How does a small helical protein get a grip on a site where negative charges crowd together beside aromatic, aliphatic and hydroxyl-bearing side chains? Charged and polar groups give up water reluctantly, so a binder must compensate for those it covers. That is the problem a HAD domain-containing protein from Gracilimonas poses to a 66-residue minibinder.

Target sequence: MELHDRNSENNSNRKLTVFVDIDGVLNTEDHLRRQKKQTGRTTSRDWCPIAMAHLKLVVEYYNGQIVVTSTWRYDHSLRQLKALFEENGVPGDFVVDVTPSLIYESSGKVNRGDEIRQWIAEHLYSEEIPRYVILDDIDEGLSQFGERFIQCDPQVGFADKAKVKKIAALI

Starting binder: MSLRLLYRRFRYVLAHGRVPEDIEEWFEENGLDLDEFRRYVREEYGPNRINTFIEFRDLLEDFKDR

A model of the two together, with the target as the first chain:
């Protein structure tokens, strides 16, 4: 995998924030289907190794941080999410936060894009142009972020090299 | 509402026991009983253990065919 911008001048500024969904991004349908064939059930804690390797590469290369957007944040603490990422080959220390859960405070008119916008407003407000990308398989209000929304095919998720290349071209 | 988005809402229901209006409306519009589906899931997977979209989709289709 070739990444541009290894020694970019922008490494003297803000971290790259990677907003990461799990289902359909890291916990890919192709990977889960293979597990089901072997055991008769899926093993949800064992995520796609290629997707995780790509995520690790991106975060390491761009001095980044991970913010979890996934429904997994509903029943896992930040500590538990860090442990899950660690078990799957991505240092838990890269996982710094989760997005706020706003969907149910507004009669269902709030979406994942609104949750991400709020996180950005609360944590990245001090800079003129925050550096971030969003990895998700569903456009749940995410098209507002333009090219920063890296939409994944849920079959392969972030194991798709083209998505890594898109980040490299964008950042 | 797509089935993948419905799954996100169902994961919230499983985790917190609260029911967002949009999933409640989806079940009503499709002539399905959400509480009955929650019980069906519990019988198949034990206490609230749907962990993937594939499992959710398959169980929902099985439930609809009962």
């Amino acid at each position: 995998m070739e990444l541009h911008d290894r020694n970019s001048e922008n490494n003297s500024n803000r971290k790259l924030t990677v907003f990461v969904d799990i289902d359909g991004v890291l916990n890919t349908e192709d990977h889960l289907r293979r597990q089901k064939k072997q055991t008769g059930r899926t093993t949800s804690r064992d995520w796609c190794p290629i997707a995780m390797a790509h995520l690790k590469l991106v975060v390491e290369y761009y001095n980044g941080q991970i913010v979890v957007t996934s429904t997994w944040r509903y029943d896992h603490s930040l500590r538990q999410l860090k442990a899950l990422f660690e078990e799957n080959g991505v240092p838990g220390d890269f996982v710094v936060d989760v997005t706020p859960s706003l969907i149910y405070e507004s009669s269902g008119k709030v979406n994942r894009g609104d949750e991400i916008r709020q996180w950005i407003a609360e944590h990245l407000y001090s800079e003129e142009i925050p550096r971030y990308v969003i990895l998700d398989d569903i456009d749940e209000g995410l098209s507002q972020f333009g090219e920063r929304f890296i939409q994944c095919d849920p079959q392969v998720g972030f194991a798709d090299k083209a998505k890594v290349k898109k980040i490299a071209a964008l950042i | 509402m797509s089935l993948r988005l419905l799954y996100r809402r169902f994961r919230y229901v499983l985790a917190h026991g609260r029911v967002p209006e949009d999933i409640e409306e989806w079940f009503e519009e499709n002539g399905l009983d959400l509480d009955e589906f929650r019980r069906y899931v519990r019988e198949e997977y034990g206490p609230n253990r749907i962990n993937t979209f594939i499992e959710f989709r398959d169980l929902l289709e099985d439930f609809k065919d009962r």

Every structure and binding verdict here comes from computation, not measurement. Each variant is made from and compared with the parent, meaning the best design so far. Residues belong to the binder unless identified as the target's.

Is the A15G+H16F variant predicted to bind less or more avidly than the parent?

Result: Far less avidly. In the parent, A15 and H16 on helix 1 both rest against target Y74, whereas neither G15 nor F16 holds a steady contact. Glycine removes a methyl group and tends to loosen helices, which may explain the loss, although the two substitutions are not separated.

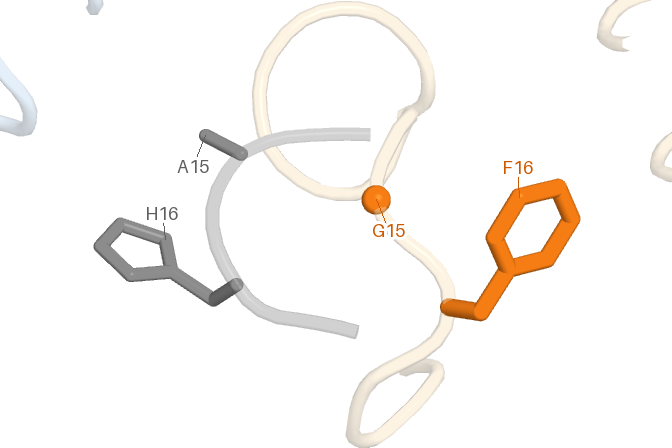
A15G+H16F, with the old binder laid onto the new pose, old side chains gray and new ones orange; target residues, blue in other close-ups, are too distant to draw. In every panel, a dashed line is a polar contact in that particular model; the text goes by what most predictions agree on, which may be fewer bonds.

Is R4G+R8Y expected to bind less well than the parent?

Result: Yes, far less well. On helix 1, R4 forms salt bridges with target E29 and D137, and R8 with target D21, D136, D137 and E140. The variant cannot be placed reliably on the target, probably because neither glycine nor tyrosine offsets that concentrated negative charge.

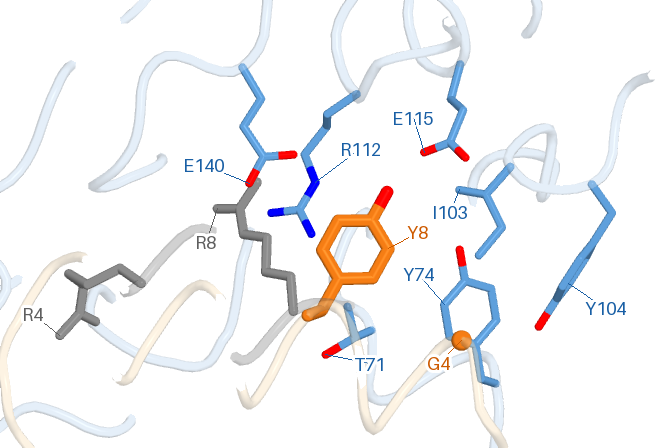
R4G+R8Y, shown with target residues including T71, Y74, R112 and E140.

Is R9E+I54A predicted to make the binder stickier?

Result: No, far less sticky. R9 on helix 1 lies against target I103 and pairs with target E140, while E9 only meets target Y104. On helix 4, A54 loses the contact I54 makes with target E29. Both an added acid near an acidic surface and the lost packing could contribute.

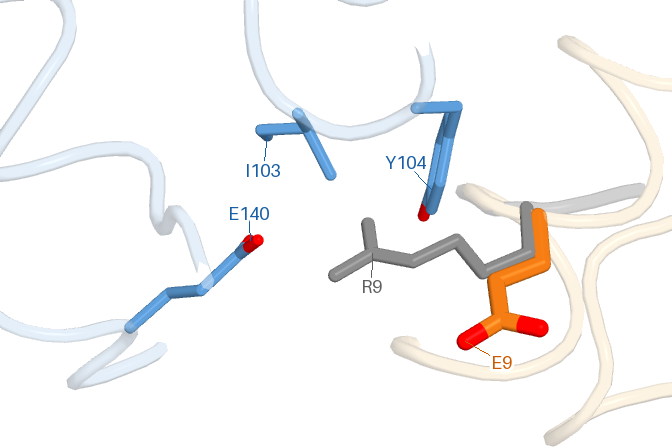
R9E beside target I103, Y104 and E140.

Any predicted binding penalty from R4Q+R11Q+H16F?

Result: Yes, a penalty. Q4 hydrogen-bonds to target E29 and still touches target I138, but cannot form the arginine's salt bridges. Q11, also on helix 1, stays against target T71 while losing the bridges to target D23 and D75. F16 keeps the contact with target Y74, so lost positive charge seems the likelier cause.

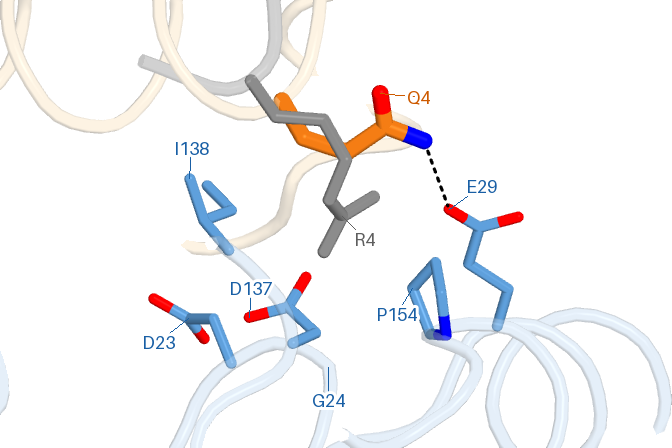
R4Q among target D23, E29, D137, I138 and P154.

If R4W+E21L+D58Q were built, would it be expected to bind better than the parent?

Result: Probably not; it would fall far short. W4 lies against target D23, G24, I138 and P154 without any salt bridge, and the binder shifts. On helix 2, L21 gives up target S107 and only grazes target Y104; on helix 4, Q58 loses the bridge to target K36. Bulk appears to be a poor replacement for paired charges.

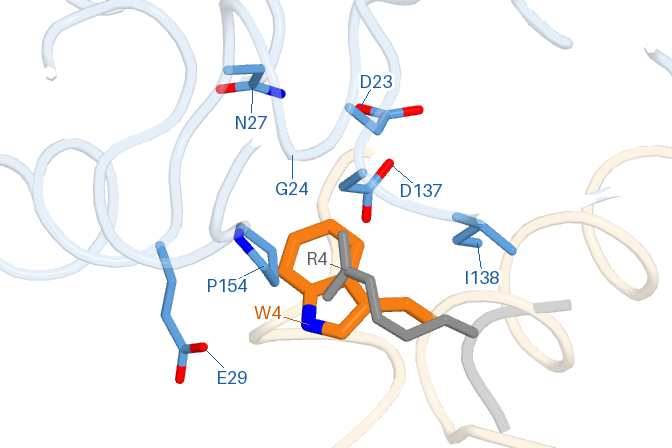
R4W with target D23, G24, E29, D137, I138 and P154.

Does the modelled R11E+D58E variant bind less or more avidly than the parent?

Result: About equally avidly, so the parent stays. E11 keeps touching target T71 but loses the salt bridges to target D23 and D75, and E58 scarcely reaches target K36. R49 gains a contact with target W72. The bridges from R11 may be dispensable, unless the other changes mask their loss.

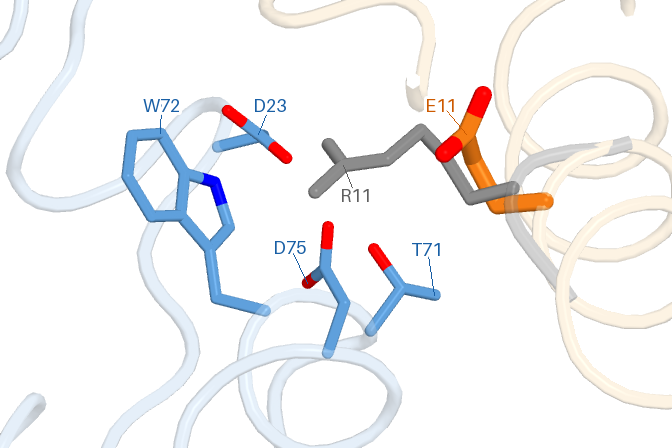
R11E near target D23, T71, W72 and D75.

Is R4Y+N51D predicted to bind less well than the parent?

Result: Yes, much less well. No dependable binding position emerges. Tyrosine lacks the charge that R4 offers target E29 and D137, while D51 puts an acid in a loop that touches target S44 in the parent. The loss resembles earlier R4 replacements, though N51D may share the responsibility.

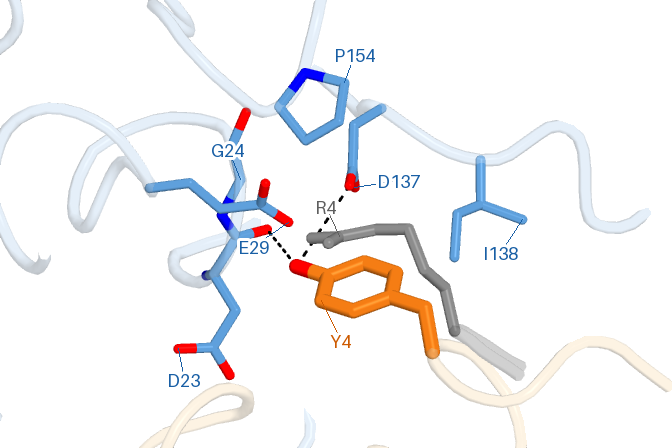
R4Y with target D23, E29, D137, I138 and P154.

Is R4Q+L5M+I54H expected to make the binder stickier?

Result: No, much less sticky. Q4 retains only its contact with target I138. M5 on helix 1 rests against target E140 as leucine does, and H54 adds a hydrogen bond to target E29. The binder shifts, however, parting T52 from target L32 and E55 from target T42. The new contacts apparently cannot make up for these losses and the missing R4 bridges.

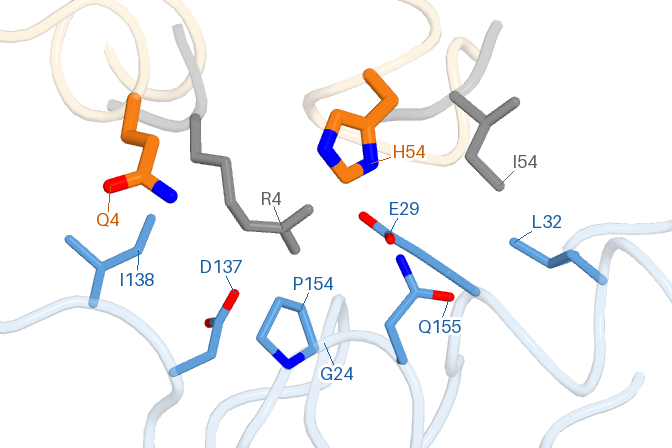
R4Q+I54H with target E29, L32, D137, I138 and P154.

Any computed binding penalty from L5Y+Y45D+I54H?

Result: Yes, a large penalty. In the parent, L5 meets target E140, I54 meets target E29, and Y45 on helix 3 has no lasting target contact. The variant's placement is too uncertain for contacts to explain the result. Tyrosine might crowd position 5, or aspartate might unsettle helix 3.

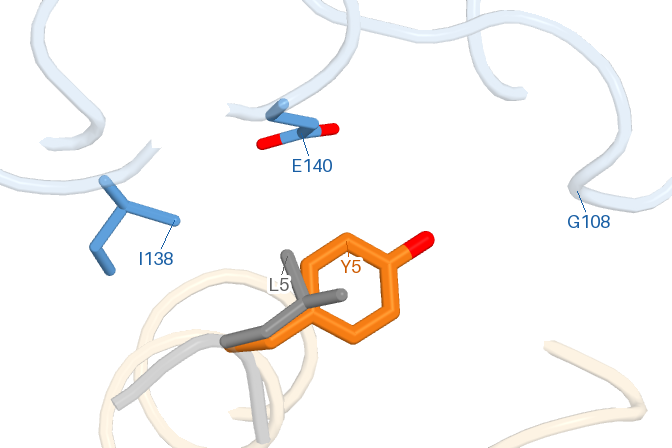
L5Y near target G108, I138 and E140.

Assuming E21K+D58E were built, should we expect it to beat the parent at binding?

Result: Most likely, yes, and it becomes the parent. The local contacts do not explain why: K21 exchanges target S107 for a glancing touch on target Y104, and E58 loses the bridge to target K36. Elsewhere, R49 gains a salt bridge with target D75, while E55 loses its hydrogen bond to target T42. A more positive binder may suit this acidic site.

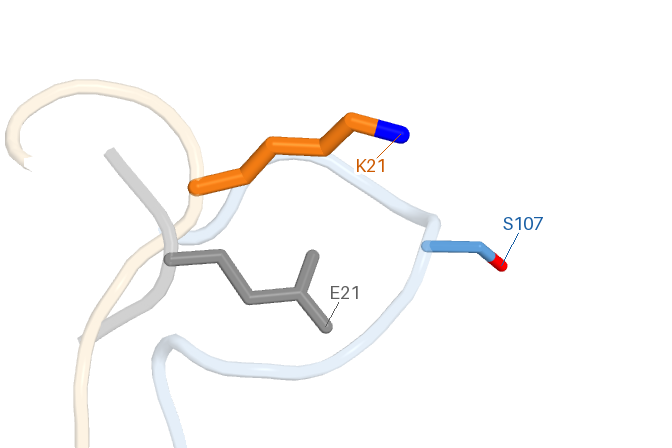
E21K beside target S107.

Is R4V+R8L+H16D+F53N predicted to bind less or more avidly than this parent?

Result: Far less avidly. The variant finds no convincing position on the target. Valine and leucine cannot pair with the acids that receive R4 and R8, which is plausibly the main cost. The other substitutions put a charge where H16 meets target Y74 and remove a helix 4 ring that brushes target E29.

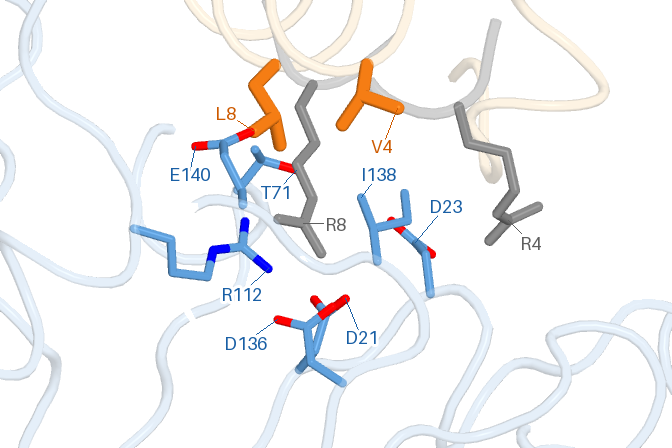
R4V+R8L with target D21, D23, D136, I138 and E140.

Does the modelled H16F+T52D+I54L variant bind less well than the parent?

Result: No, it binds better in the prediction, and all three substitutions are carried forward. F16 preserves the packing against target Y74. In the loop before helix 4, D52 keeps target L32 and trades a contact with target S44 for a hydrogen bond to target T42. L54 also keeps target L32, moving from target E29 to R33. Meanwhile, R4 gains a hydrogen bond to the backbone of target D23. The fit seems closer, but no single substitution can claim the gain.

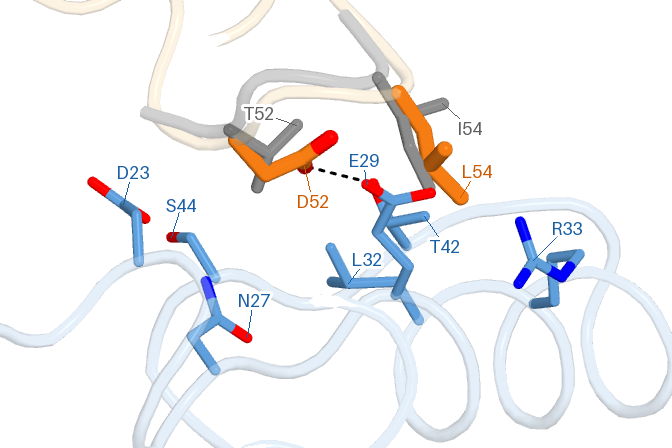
T52D+I54L with target E29, L32, R33, T42 and S44.

Is R8V+N51R predicted to make the binder stickier?

Result: No, far less sticky. No trustworthy bound arrangement is found, even with R4 intact. Valine is short and neutral, so it cannot replace the bridges from R8 to target D21, D136, D137 and E140. An arginine added at position 51, which meets target S44 in the parent, preserves net charge, suggesting that where the charge sits matters.

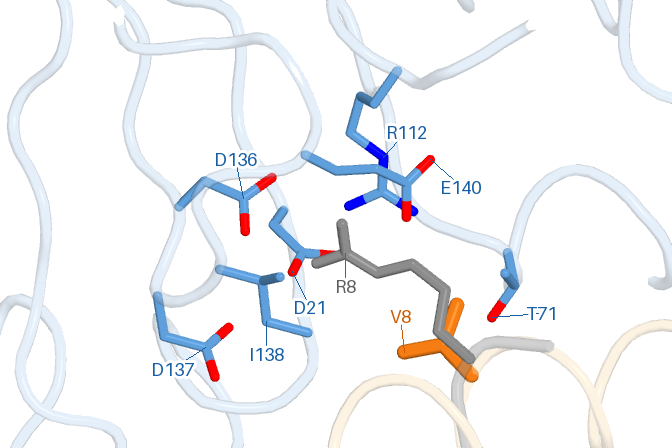
R8V among target D21, R112, D136, D137 and E140.

Any expected binding penalty from R18W+E58D?

Result: Yes, a penalty. Loop residue R18 only skims target I103 and Y104, whereas W18 settles against that tyrosine. R9 loses its hydrogen bond and packing with the same ring, so tryptophan may displace a more useful partner. R4 also loses its bond to the backbone of target D23. Both this parent's E58 and the variant's D58 pair with target K36.

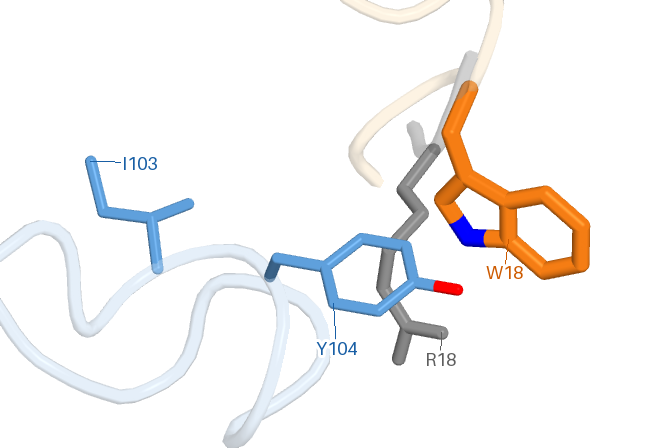
R18W beside target I103 and Y104.

If Y7F+D52N were built, would its predicted binding beat the parent's?

Result: Probably not; they would be about even, and the parent stays. On helix 1, F7 rests against target D23, which Y7 hardly touches. N52 keeps both the contact with target L32 and the hydrogen bond to target T42, suggesting that hydrogen bonding matters more than charge at this position.

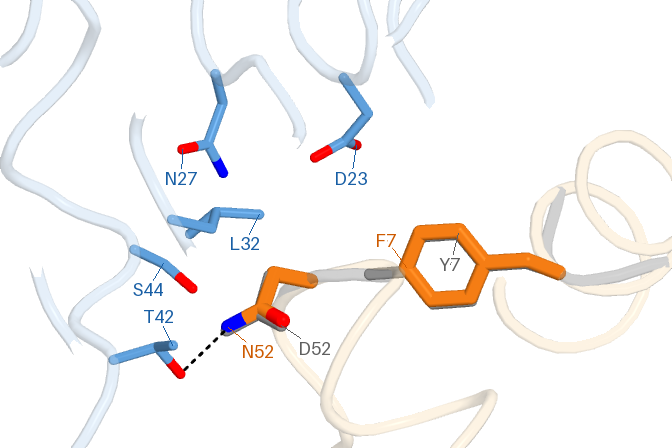
Y7F+D52N with target D23, N27, L32, T42 and S44.

Is V41T+N51S+R57E+L59A expected to bind less or more avidly than the parent?

Result: More avidly, and it becomes the parent. R57 on helix 4 sits near target R33, so glutamate may relieve a repulsion, although it makes no steady contact itself. S51 touches target S44 more lightly than N51 does, while neighboring D52 gains packing and a hydrogen bond there. Positions 41 on helix 3 and 59 on helix 4 have no steady target contact before or after. The individual contributions remain unresolved.

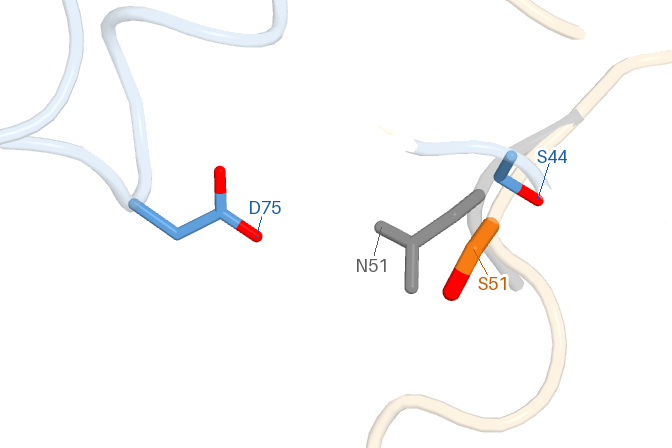
N51S with target S44 and D75.

Is R4K+R8E+R18M+D52K predicted to bind less well than the parent?

Result: Yes, far less well. The complex cannot be modelled with confidence. E8 would face the target acids that pair with R8, making repulsion a likely cause. K4 keeps its charge but lacks arginine's broad hydrogen-bonding group. M18 alters a contact with target I103, and K52 removes the carboxylate that bonds to target T42 and S44.

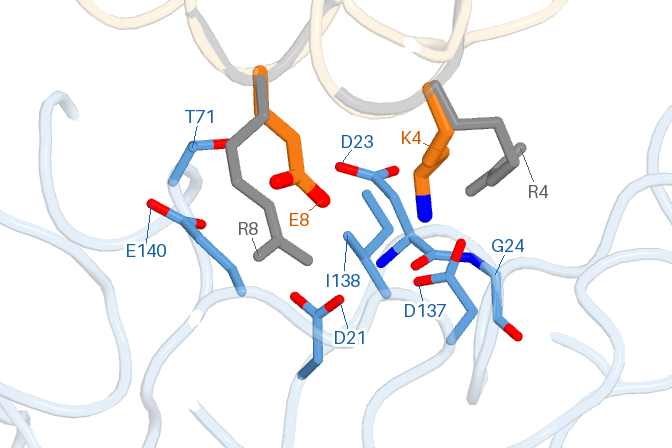
R4K+R8E, with the variant laid onto the earlier design's pose, among target D21, D23, D137, I138 and E140.

Is F16N+D22E+D52T expected to make the binder stickier?

Result: No, much less sticky. N16 barely reaches target Y74, against which F16 packs. T52 still touches target L32 and S44 but loses the hydrogen bonds to target T42 and S44. Position 22 on helix 2 has no steady contact with either side chain. Loosening two separate patches at once may explain the size of the drop.

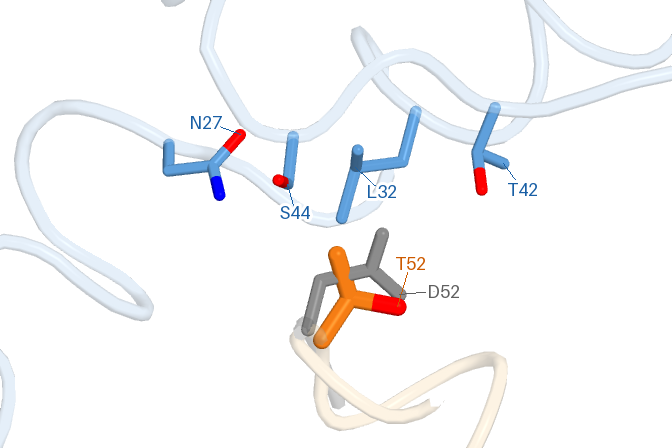
D52T with target N27, L32, T42 and S44.

The best design overall carries H16F+E21K+V41T+N51S+T52D+I54L+R57E+D58E+L59A. It is predicted to bind far better than the starting binder, with a confidently modelled interface.

Final binder: MSLRLLYRRFRYVLAFGRVPKDIEEWFEENGLDLDEFRRYTREEYGPNRISDFLEFEEALEDFKDR

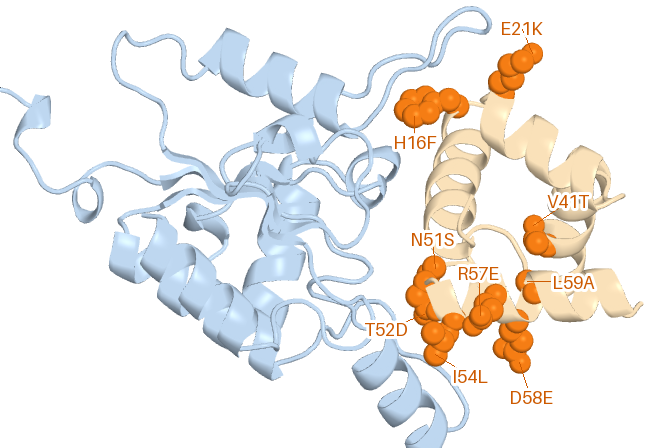
The whole final complex, with the target pale blue, the binder pale orange and side chains that differ from the start as orange spheres.

The predictions favor, above all, arginines at positions 4 and 8 of helix 1. R4 pairs with target E29 and D137, and R8 with target D21, D136, D137 and E140. Every variant replacing either fares worse, although each carries other substitutions too. R9, which links target E140 and Y104, also seems worth keeping, while the charge at position 11 looks negotiable.

Around this charged center, the favored designs set alanine at 15 and a ring at 16 against target Y74. They place a hydrogen-bond acceptor, aspartate or asparagine, at 52 beside target T42, and a sizable aliphatic side chain at 54 against target L32 and its neighbors. Lysine at 21 and glutamates at 57 and 58 accompany predicted gains, though only in combinations. The predictions argue against exchanging the central arginines for hydrophobic, neutral polar or acidic residues, and against trimming the side chains that pack around them.